Q: What is the target?

A: It is a putative anti-sigma factor antagonist from unclassified bacteria, and the binder is a nanobody directed at a mostly helical patch on it. All structures here are predicted, and the binding outcomes are computed from them rather than measured.

Q: The target sequence is: MELMIERDGARVNIKPEEEIHFDNYKEVEAAIVKEIEAGATEVSLDLSNVTTLYSMTLGMFNKIAAAISEKGGRFVLTNINSDIRKVMKATRLDKIITVR

The starting nanobody, numbered sequentially rather than by an antibody scheme, is: QVQLVESGGGLVQAGGSLRLSCTASGRTFSIRAMAWFRQAPGKERDRVSAIHLVLGETWYHDSVKGRFTISRDNAKNTVYLQMNSLKPEDTAVYYCAAGTAWDIYDDENYDYWGQGTQVTVSS

Predicted complex (target, then binder):
Amino acid sequence: MELMIERDGARVNIKPEEEIHFDNYKEVEAAIVKEIEAGATEVSLDLSNVTTLYSMTLGMFNKIAAAISEKGGRFVLTNINSDIRKVMKATRLDKIITVR
Amino acid sequence: QVQLVESGGGLVQAGGSLRLSCTASGRTFSIRAMAWFRQAPGKERDRVSAIHLVLGETWYHDSVKGRFTISRDNAKNTVYLQMNSLKPEDTAVYYCAAGTAWDIYDDENYDYWGQGTQVTVSS
């Protein structure tokens, strides 16, 4: 999976170039965790190429949110579609993840 | 604190159909996933199908794809397994399971279990 990564100090923006599903979500998770371990205090995941969330993606989001929060940081989702926004509200993941 | 009650099992001839139901009761607000497992005598228990109660995402074991359909009625806290084109190999005790975990794929994520319902498919 190709990921666009842009760094601006302690803020990192990561953009998957394709859908996130069971074959590739661990690559996305690893990239985000690497940035957290490198000291990022905000990691934004740009979901402009993602139309559907799967249950493993929700598990990934929860783990990432816990990991960065433990270091005082913030996990952010950007460019989500309306279906994803509904999922974040229904799961209450919007309470621990910033949605823009 | 979650109880699961299965119904709908029985004896059916090969090629026939059955519909299993599983109703959850108790403290169900944290349940995110429900699944059907089956165990034949002398075999390990295998996940047959699963559904995420928020996403509606479904999963099927390859041996049942195209024949079985899982569905849900969240208002009734109930999931169903429609089993069509049944084969003798489908004979097993079918268990309903439920979990609080975020994904439906890991068998260890299912915390609550029904007592099981027997499905017998005669040739």
């Amino acid at each position: 999976m190709e990921l666009m990564i842009e760094r601006d100090g302690a803020r990192v923006n990561i953009k998957p170039e394709e859908e996130i599903h069971f074959d590739n979500y661990k690559e996305v998770e690893a990239a985000i965790v690497k940035e957290i371990e490198a000291g990022a205090t905000e990691v934004s995941l740009d979901l402009s190429n993602v139309t559907t969330l799967y249950s493993m993606t929700l598990g990934m989001f929860n783990k990432i949110a816990a990991a960065i929060s433990e270091k005082g940081g913030r996990f952010v989702l950007t460019n989500i579609n309306s279906d994803i926004r509904k999922v974040m509200k229904a799961t209450r993941l919007d309470k621990i993840i910033t949605v823009r | 604190q979650v109880q699961l009650v299965e119904s709908g099992g029985g004896l059916v001839q090969a090629g026939g159909s059955l519909r299993l139901s599983c109703t959850a009761s108790g403290r169900t607000f944290s349940i995110r996933a429900m699944a059907w497992f089956r165990q034949a005598p002398g075999k390990e228990r295998d996940r047959v199908s699963a559904i995420h109660l928020v996403l509606g995402e479904t999963w099927y074991h390859d041996s049942v794809k195209g024949r079985f359909t899982i569905s849900r009625d969240n208002a009734k806290n109930t999931v169903y397994l429609q089993m069509n084109s049944l084969k003798p190999e489908d004979t097993a005790v079918y268990y309903c399971a439920a979990g609080t975990a975020w994904d439906i794929y890991d068998d260890e994520n299912y915390d609550y279990w029904g007592q099981g319902t027997q499905v017998t498919v005669s040739s």

Where do they meet?

A: The binder's CDR2 and CDR3 loops converge on target S55 and cover nearby residues, including Y54, M56, L58 and T91.

Q: What do the binder changes E57Y and D103R do?

A: They give a large predicted loss. In the parent sequence, E57 in CDR2 hydrogen-bonds to the side chain and backbone of target S55, while D103 in CDR3 touches S55 and M56. The variant has no reliable placement. Losing those bonds may matter, but neither change is isolated.

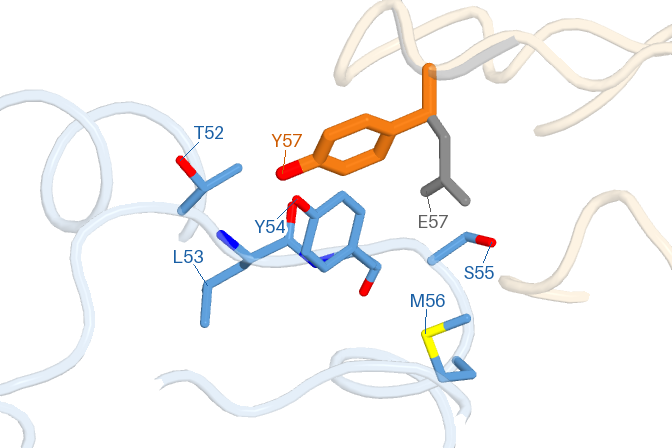
E57Y overlaid on the parent's pose near target Y54, S55 and M56, with the old side chain gray, the new one orange and target residues blue. Dashes in these pictures mark polar contacts in a single prediction; some don't hold up in repeat predictions, and the text doesn't count them.

Q: And I104W, in CDR3?

A: Predicted binding is sharply reduced. The backbone of I104 hydrogen-bonds to target S55, and with tryptophan the binding mode becomes uncertain. The bulky ring may disturb that close approach.

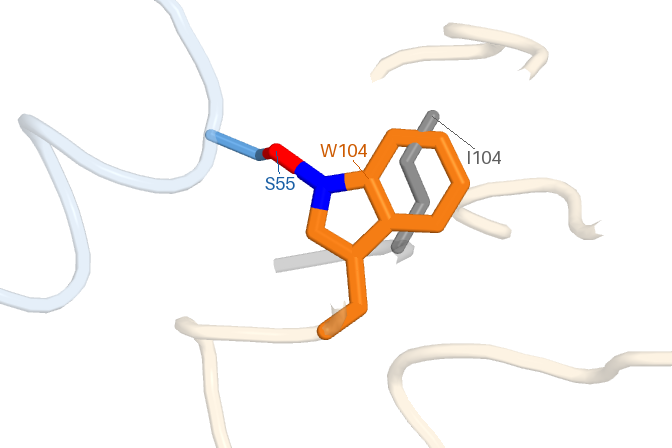
I104W beside target S55.

Q: What about its neighbor, Y105D?

A: This is predicted to destabilize the complex greatly. Y105 rests against target M56, and no convincing complex emerges with aspartate. A short, charged group probably suits methionine less than an aromatic ring does.

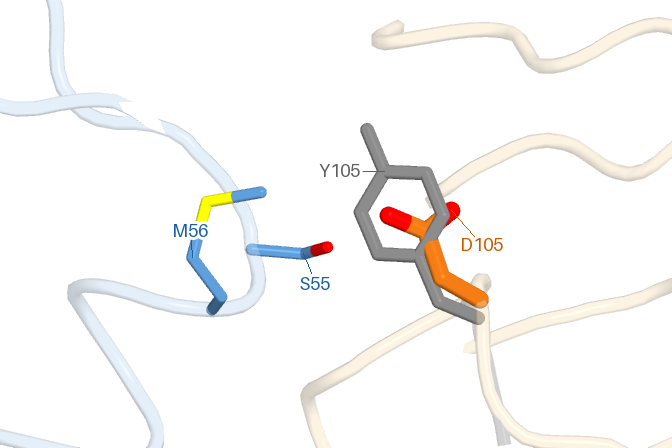
Y105D overlaid on the parent's pose near target S55 and M56.

Q: How does E57D fare with Y105S?

A: The pair is expected to reduce affinity substantially, and its position on the target is unresolved. Aspartate keeps the charge but may fall short of target S55, while serine removes the ring lying on M56. Either could be responsible.

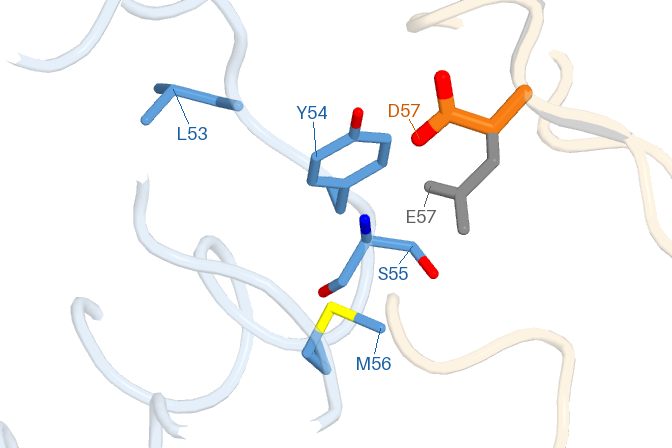
E57D overlaid on the parent's pose near target Y54, S55 and M56.

Q: What happens with I104F?

A: Predicted binding is reduced. The design cannot be placed with confidence, so the fate of the backbone bond to target S55 is unclear. Like tryptophan, phenylalanine may fit this spot poorly.

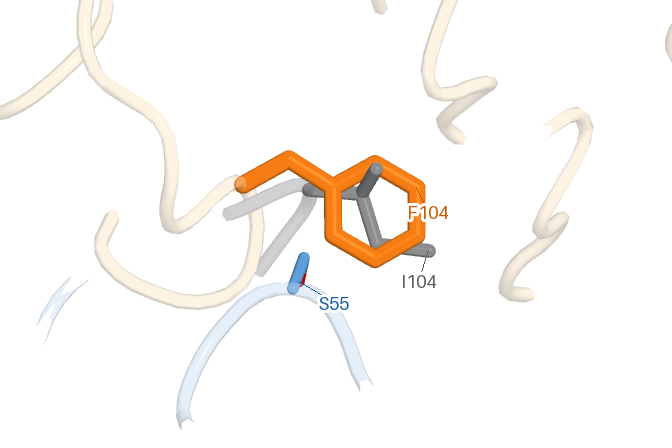
I104F beside target S55.

Q: What do F29S and R32F do in CDR1?

A: They bring a predicted gain and become part of the parent sequence. Neither original residue contacts the target steadily. Now the backbone of S29 hydrogen-bonds to target R92, and F32 lies against T91. Binder E57 and I104 add packing with target S55, although W102 loses target G59 and D103 loses M56. Recruiting CDR1 plausibly helps, but the credit belongs to the pair.

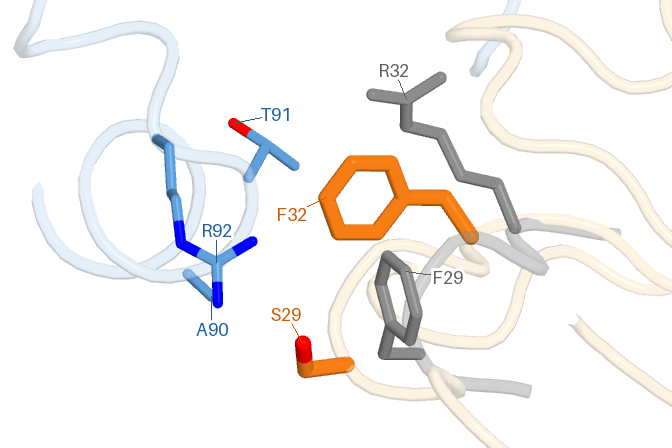
F29S and R32F near target A90, T91 and R92.

Q: And L55F, in CDR2?

A: The predicted loss is large. Binder L55 nestles among target Y54, S55, L58 and V87, whereas the phenylalanine design finds no dependable fit. Both side chains are hydrophobic, which suggests that size and shape matter here.

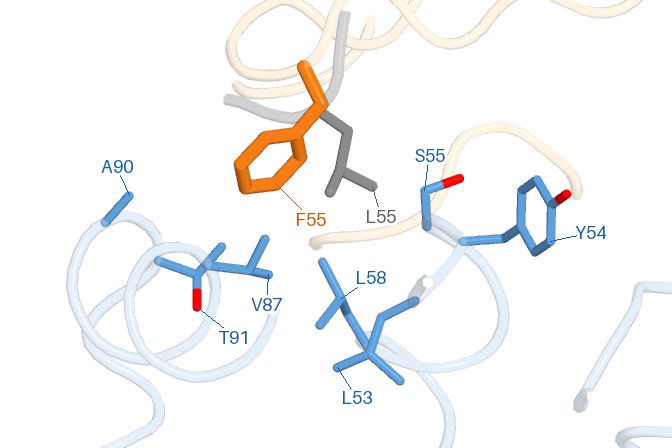
L55F among target Y54, S55, L58 and V87.

Q: What does W102Y do in CDR3?

A: It is expected to enhance affinity and is carried forward. Tyrosine keeps tryptophan's contacts with target L58, N62, T91 and L93 and adds a hydrogen bond to the T91 backbone. Binder D103 also regains target M56. A smaller ring with a polar tip seems to suit this partly hydrophobic surface.

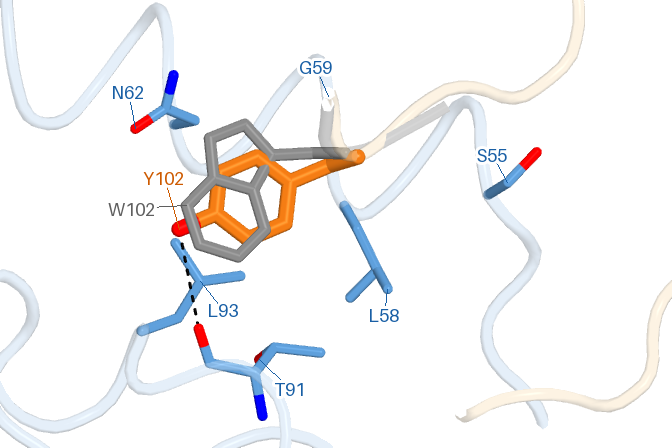
W102Y against target L58, N62, T91 and L93.

Q: Suppose Y102W is combined with I104F?

A: Predicted binding falls steeply. Tryptophan retains tyrosine's contacts here, even the hydrogen bond. F104 still touches target S55 but lacks the backbone bond to it. Each replacement is also the less favored residue in an earlier comparison, so both may contribute.

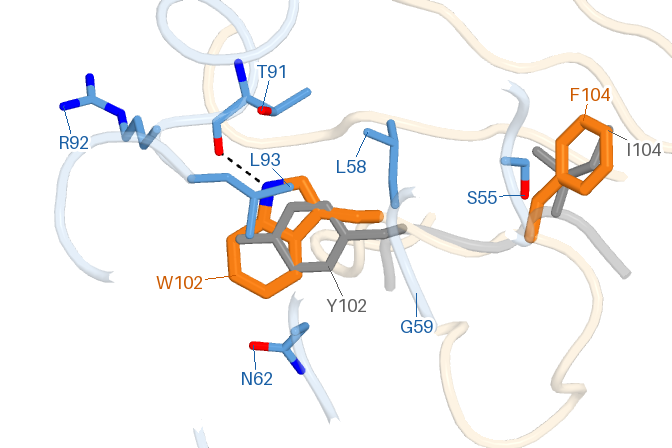
Y102W and I104F near target S55, L58, N62, T91 and L93.

Q: How about V54M with L55Y?

A: Together they are predicted to destabilize the complex severely. In the parent sequence, binder V54 meets target V87, A90 and T91, right beside binder L55. The variant's placement is uncertain, perhaps because larger side chains crowd the target's helices.

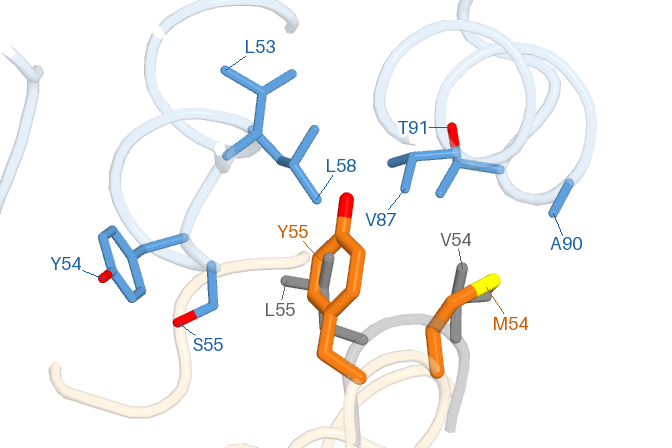
V54M and L55Y near target Y54, L58, V87, A90 and T91.

Q: And D103T?

A: Predicted binding is essentially unchanged, so the parent sequence keeps D103. Threonine touches target S55 instead of M56, and binder Y102 loses its hydrogen bond to T91. A negative charge appears dispensable here.

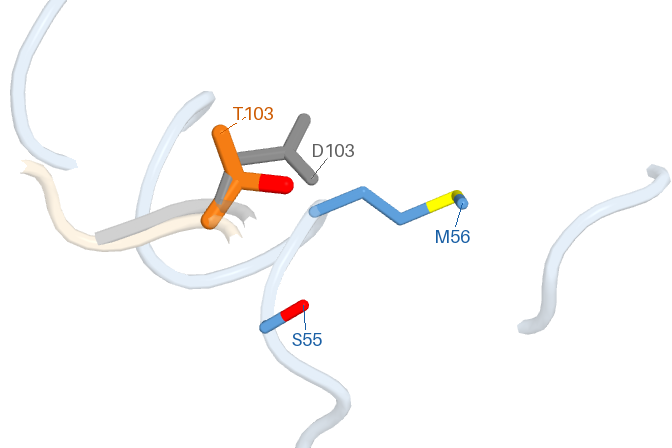
D103T beside target S55 and M56.

Q: What comes of A33I with D103E?

A: Predicted binding is improved, and both changes enter the parent sequence. The longer glutamate reaches target S55 as well as M56. Binder residue 33 has no steady target contact before or after, so any effect is probably indirect. Binder F32 gains target R92, while Y102 loses its hydrogen bond and I104 its packing against S55. Neither change can be credited alone.

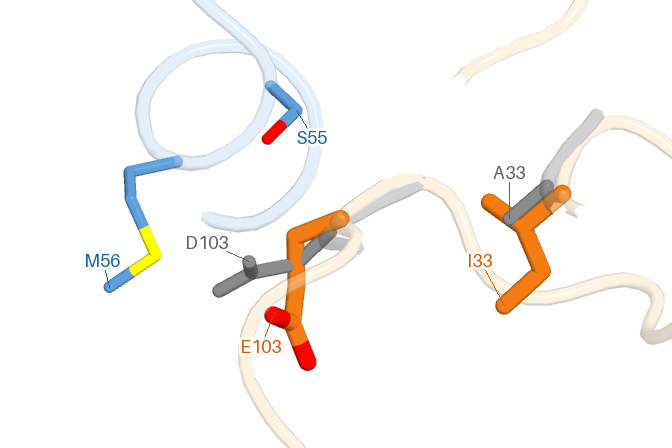
A33I and D103E, with target S55 and M56.

Q: What about Y102L with E103L?

A: This design shows a large predicted loss. L102 touches the same four target residues as tyrosine, but L103 keeps only M56. In CDR2, H52 loses target S55 and E57 loses target Y54, suggesting that the disturbance spreads beyond CDR3.

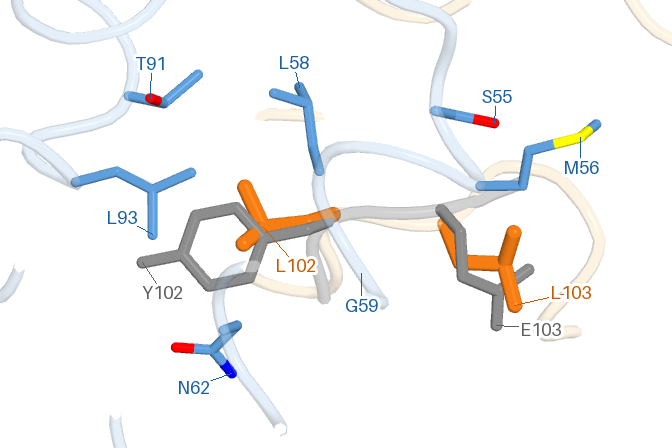
Y102L and E103L near target S55, M56, L58, N62, T91 and L93.

Q: How does I104A fare?

A: It is expected to reduce affinity greatly. Alanine only grazes target S55 and the backbone hydrogen bond disappears. Binder F32 also loses target R92, though Y102 recovers its bond to T91. Isoleucine's side chain may hold its own backbone in position.

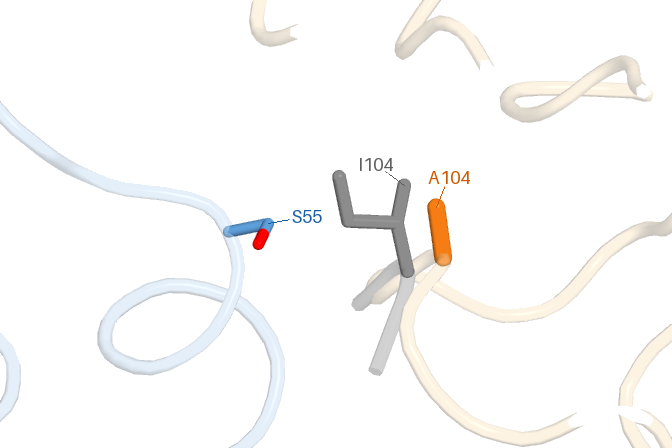
I104A beside target S55.

Q: And V54I with Y105G?

A: A large loss is predicted, with no well-defined complex. Isoleucine adds bulk where valine meets target V87, A90 and T91, and glycine removes the ring against M56. The result is consistent with Y105D, but the share due to V54I is unknown.

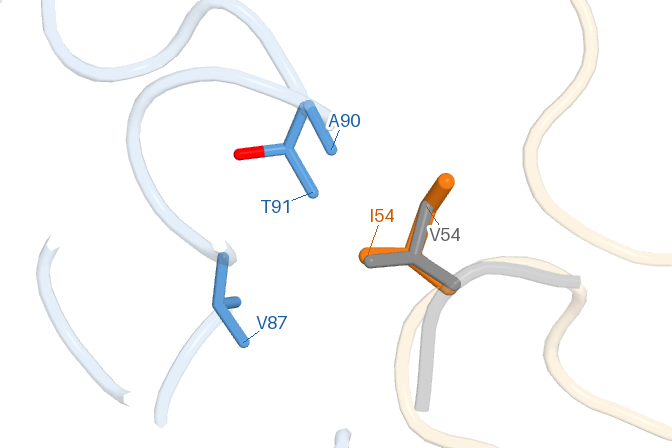
V54I overlaid on the parent's pose near target V87, A90 and T91.

Q: What does Y102I do?

A: It is predicted to destabilize the complex strongly. Isoleucine keeps target L58 and L93 but loses N62 and T91. A branched aliphatic side chain apparently cannot span the surface as the ring does.

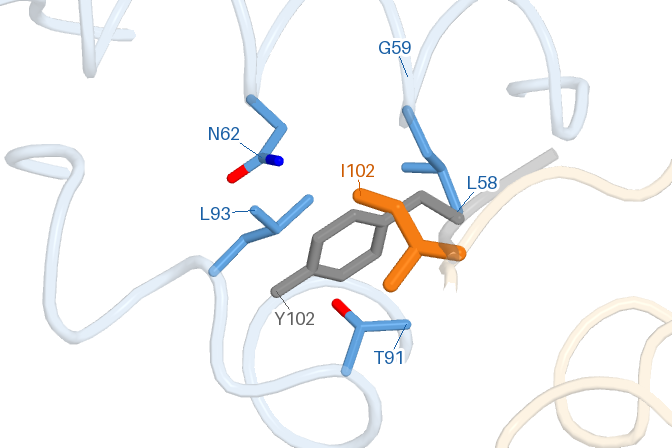
Y102I near target L58, N62, T91 and L93.

Q: Which design is best overall?

A: The one carrying F29S, R32F, A33I, W102Y and D103E, which shows a large predicted gain over the start and a confidently modelled interface. Its sequence is: QVQLVESGGGLVQAGGSLRLSCTASGRTSSIFIMAWFRQAPGKERDRVSAIHLVLGETWYHDSVKGRFTISRDNAKNTVYLQMNSLKPEDTAVYYCAAGTAYEIYDDENYDYWGQGTQVTVSS

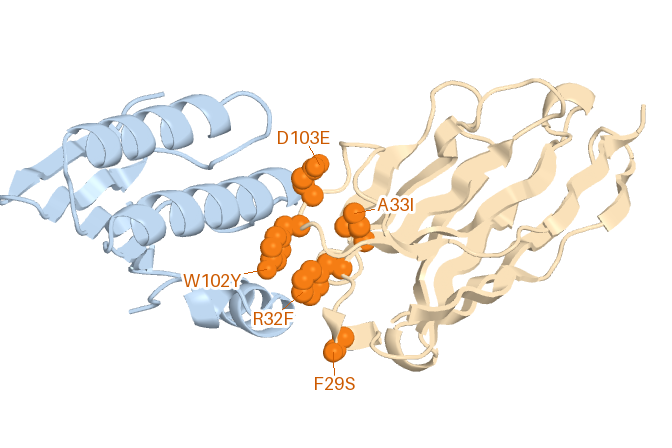
The final complex, with the target pale blue, the binder pale orange and side chains that differ from the start as orange spheres.

Q: What does this target want from a binder?

A: The predictions favor hydrogen bonds to target S55 from binder E57 and the backbone of I104, with H52 alongside. Around these, they favor compact hydrophobic residues at binder positions 54 and 55, tyrosine at 102 across target L58, N62, T91 and L93, and tyrosine at 105 against M56. In CDR1, S29 and F32 together extend the interface to target R92. Binder position 103 accepts aspartate or threonine, and glutamate is favored when paired with I33.

The predictions argue against aromatic rings at binder positions 55 and 104, alanine at 104, aliphatic replacements at 102 and removal of the ring at 105. Replacing V54 or E57 also looks unfavorable, though that evidence comes only from paired changes.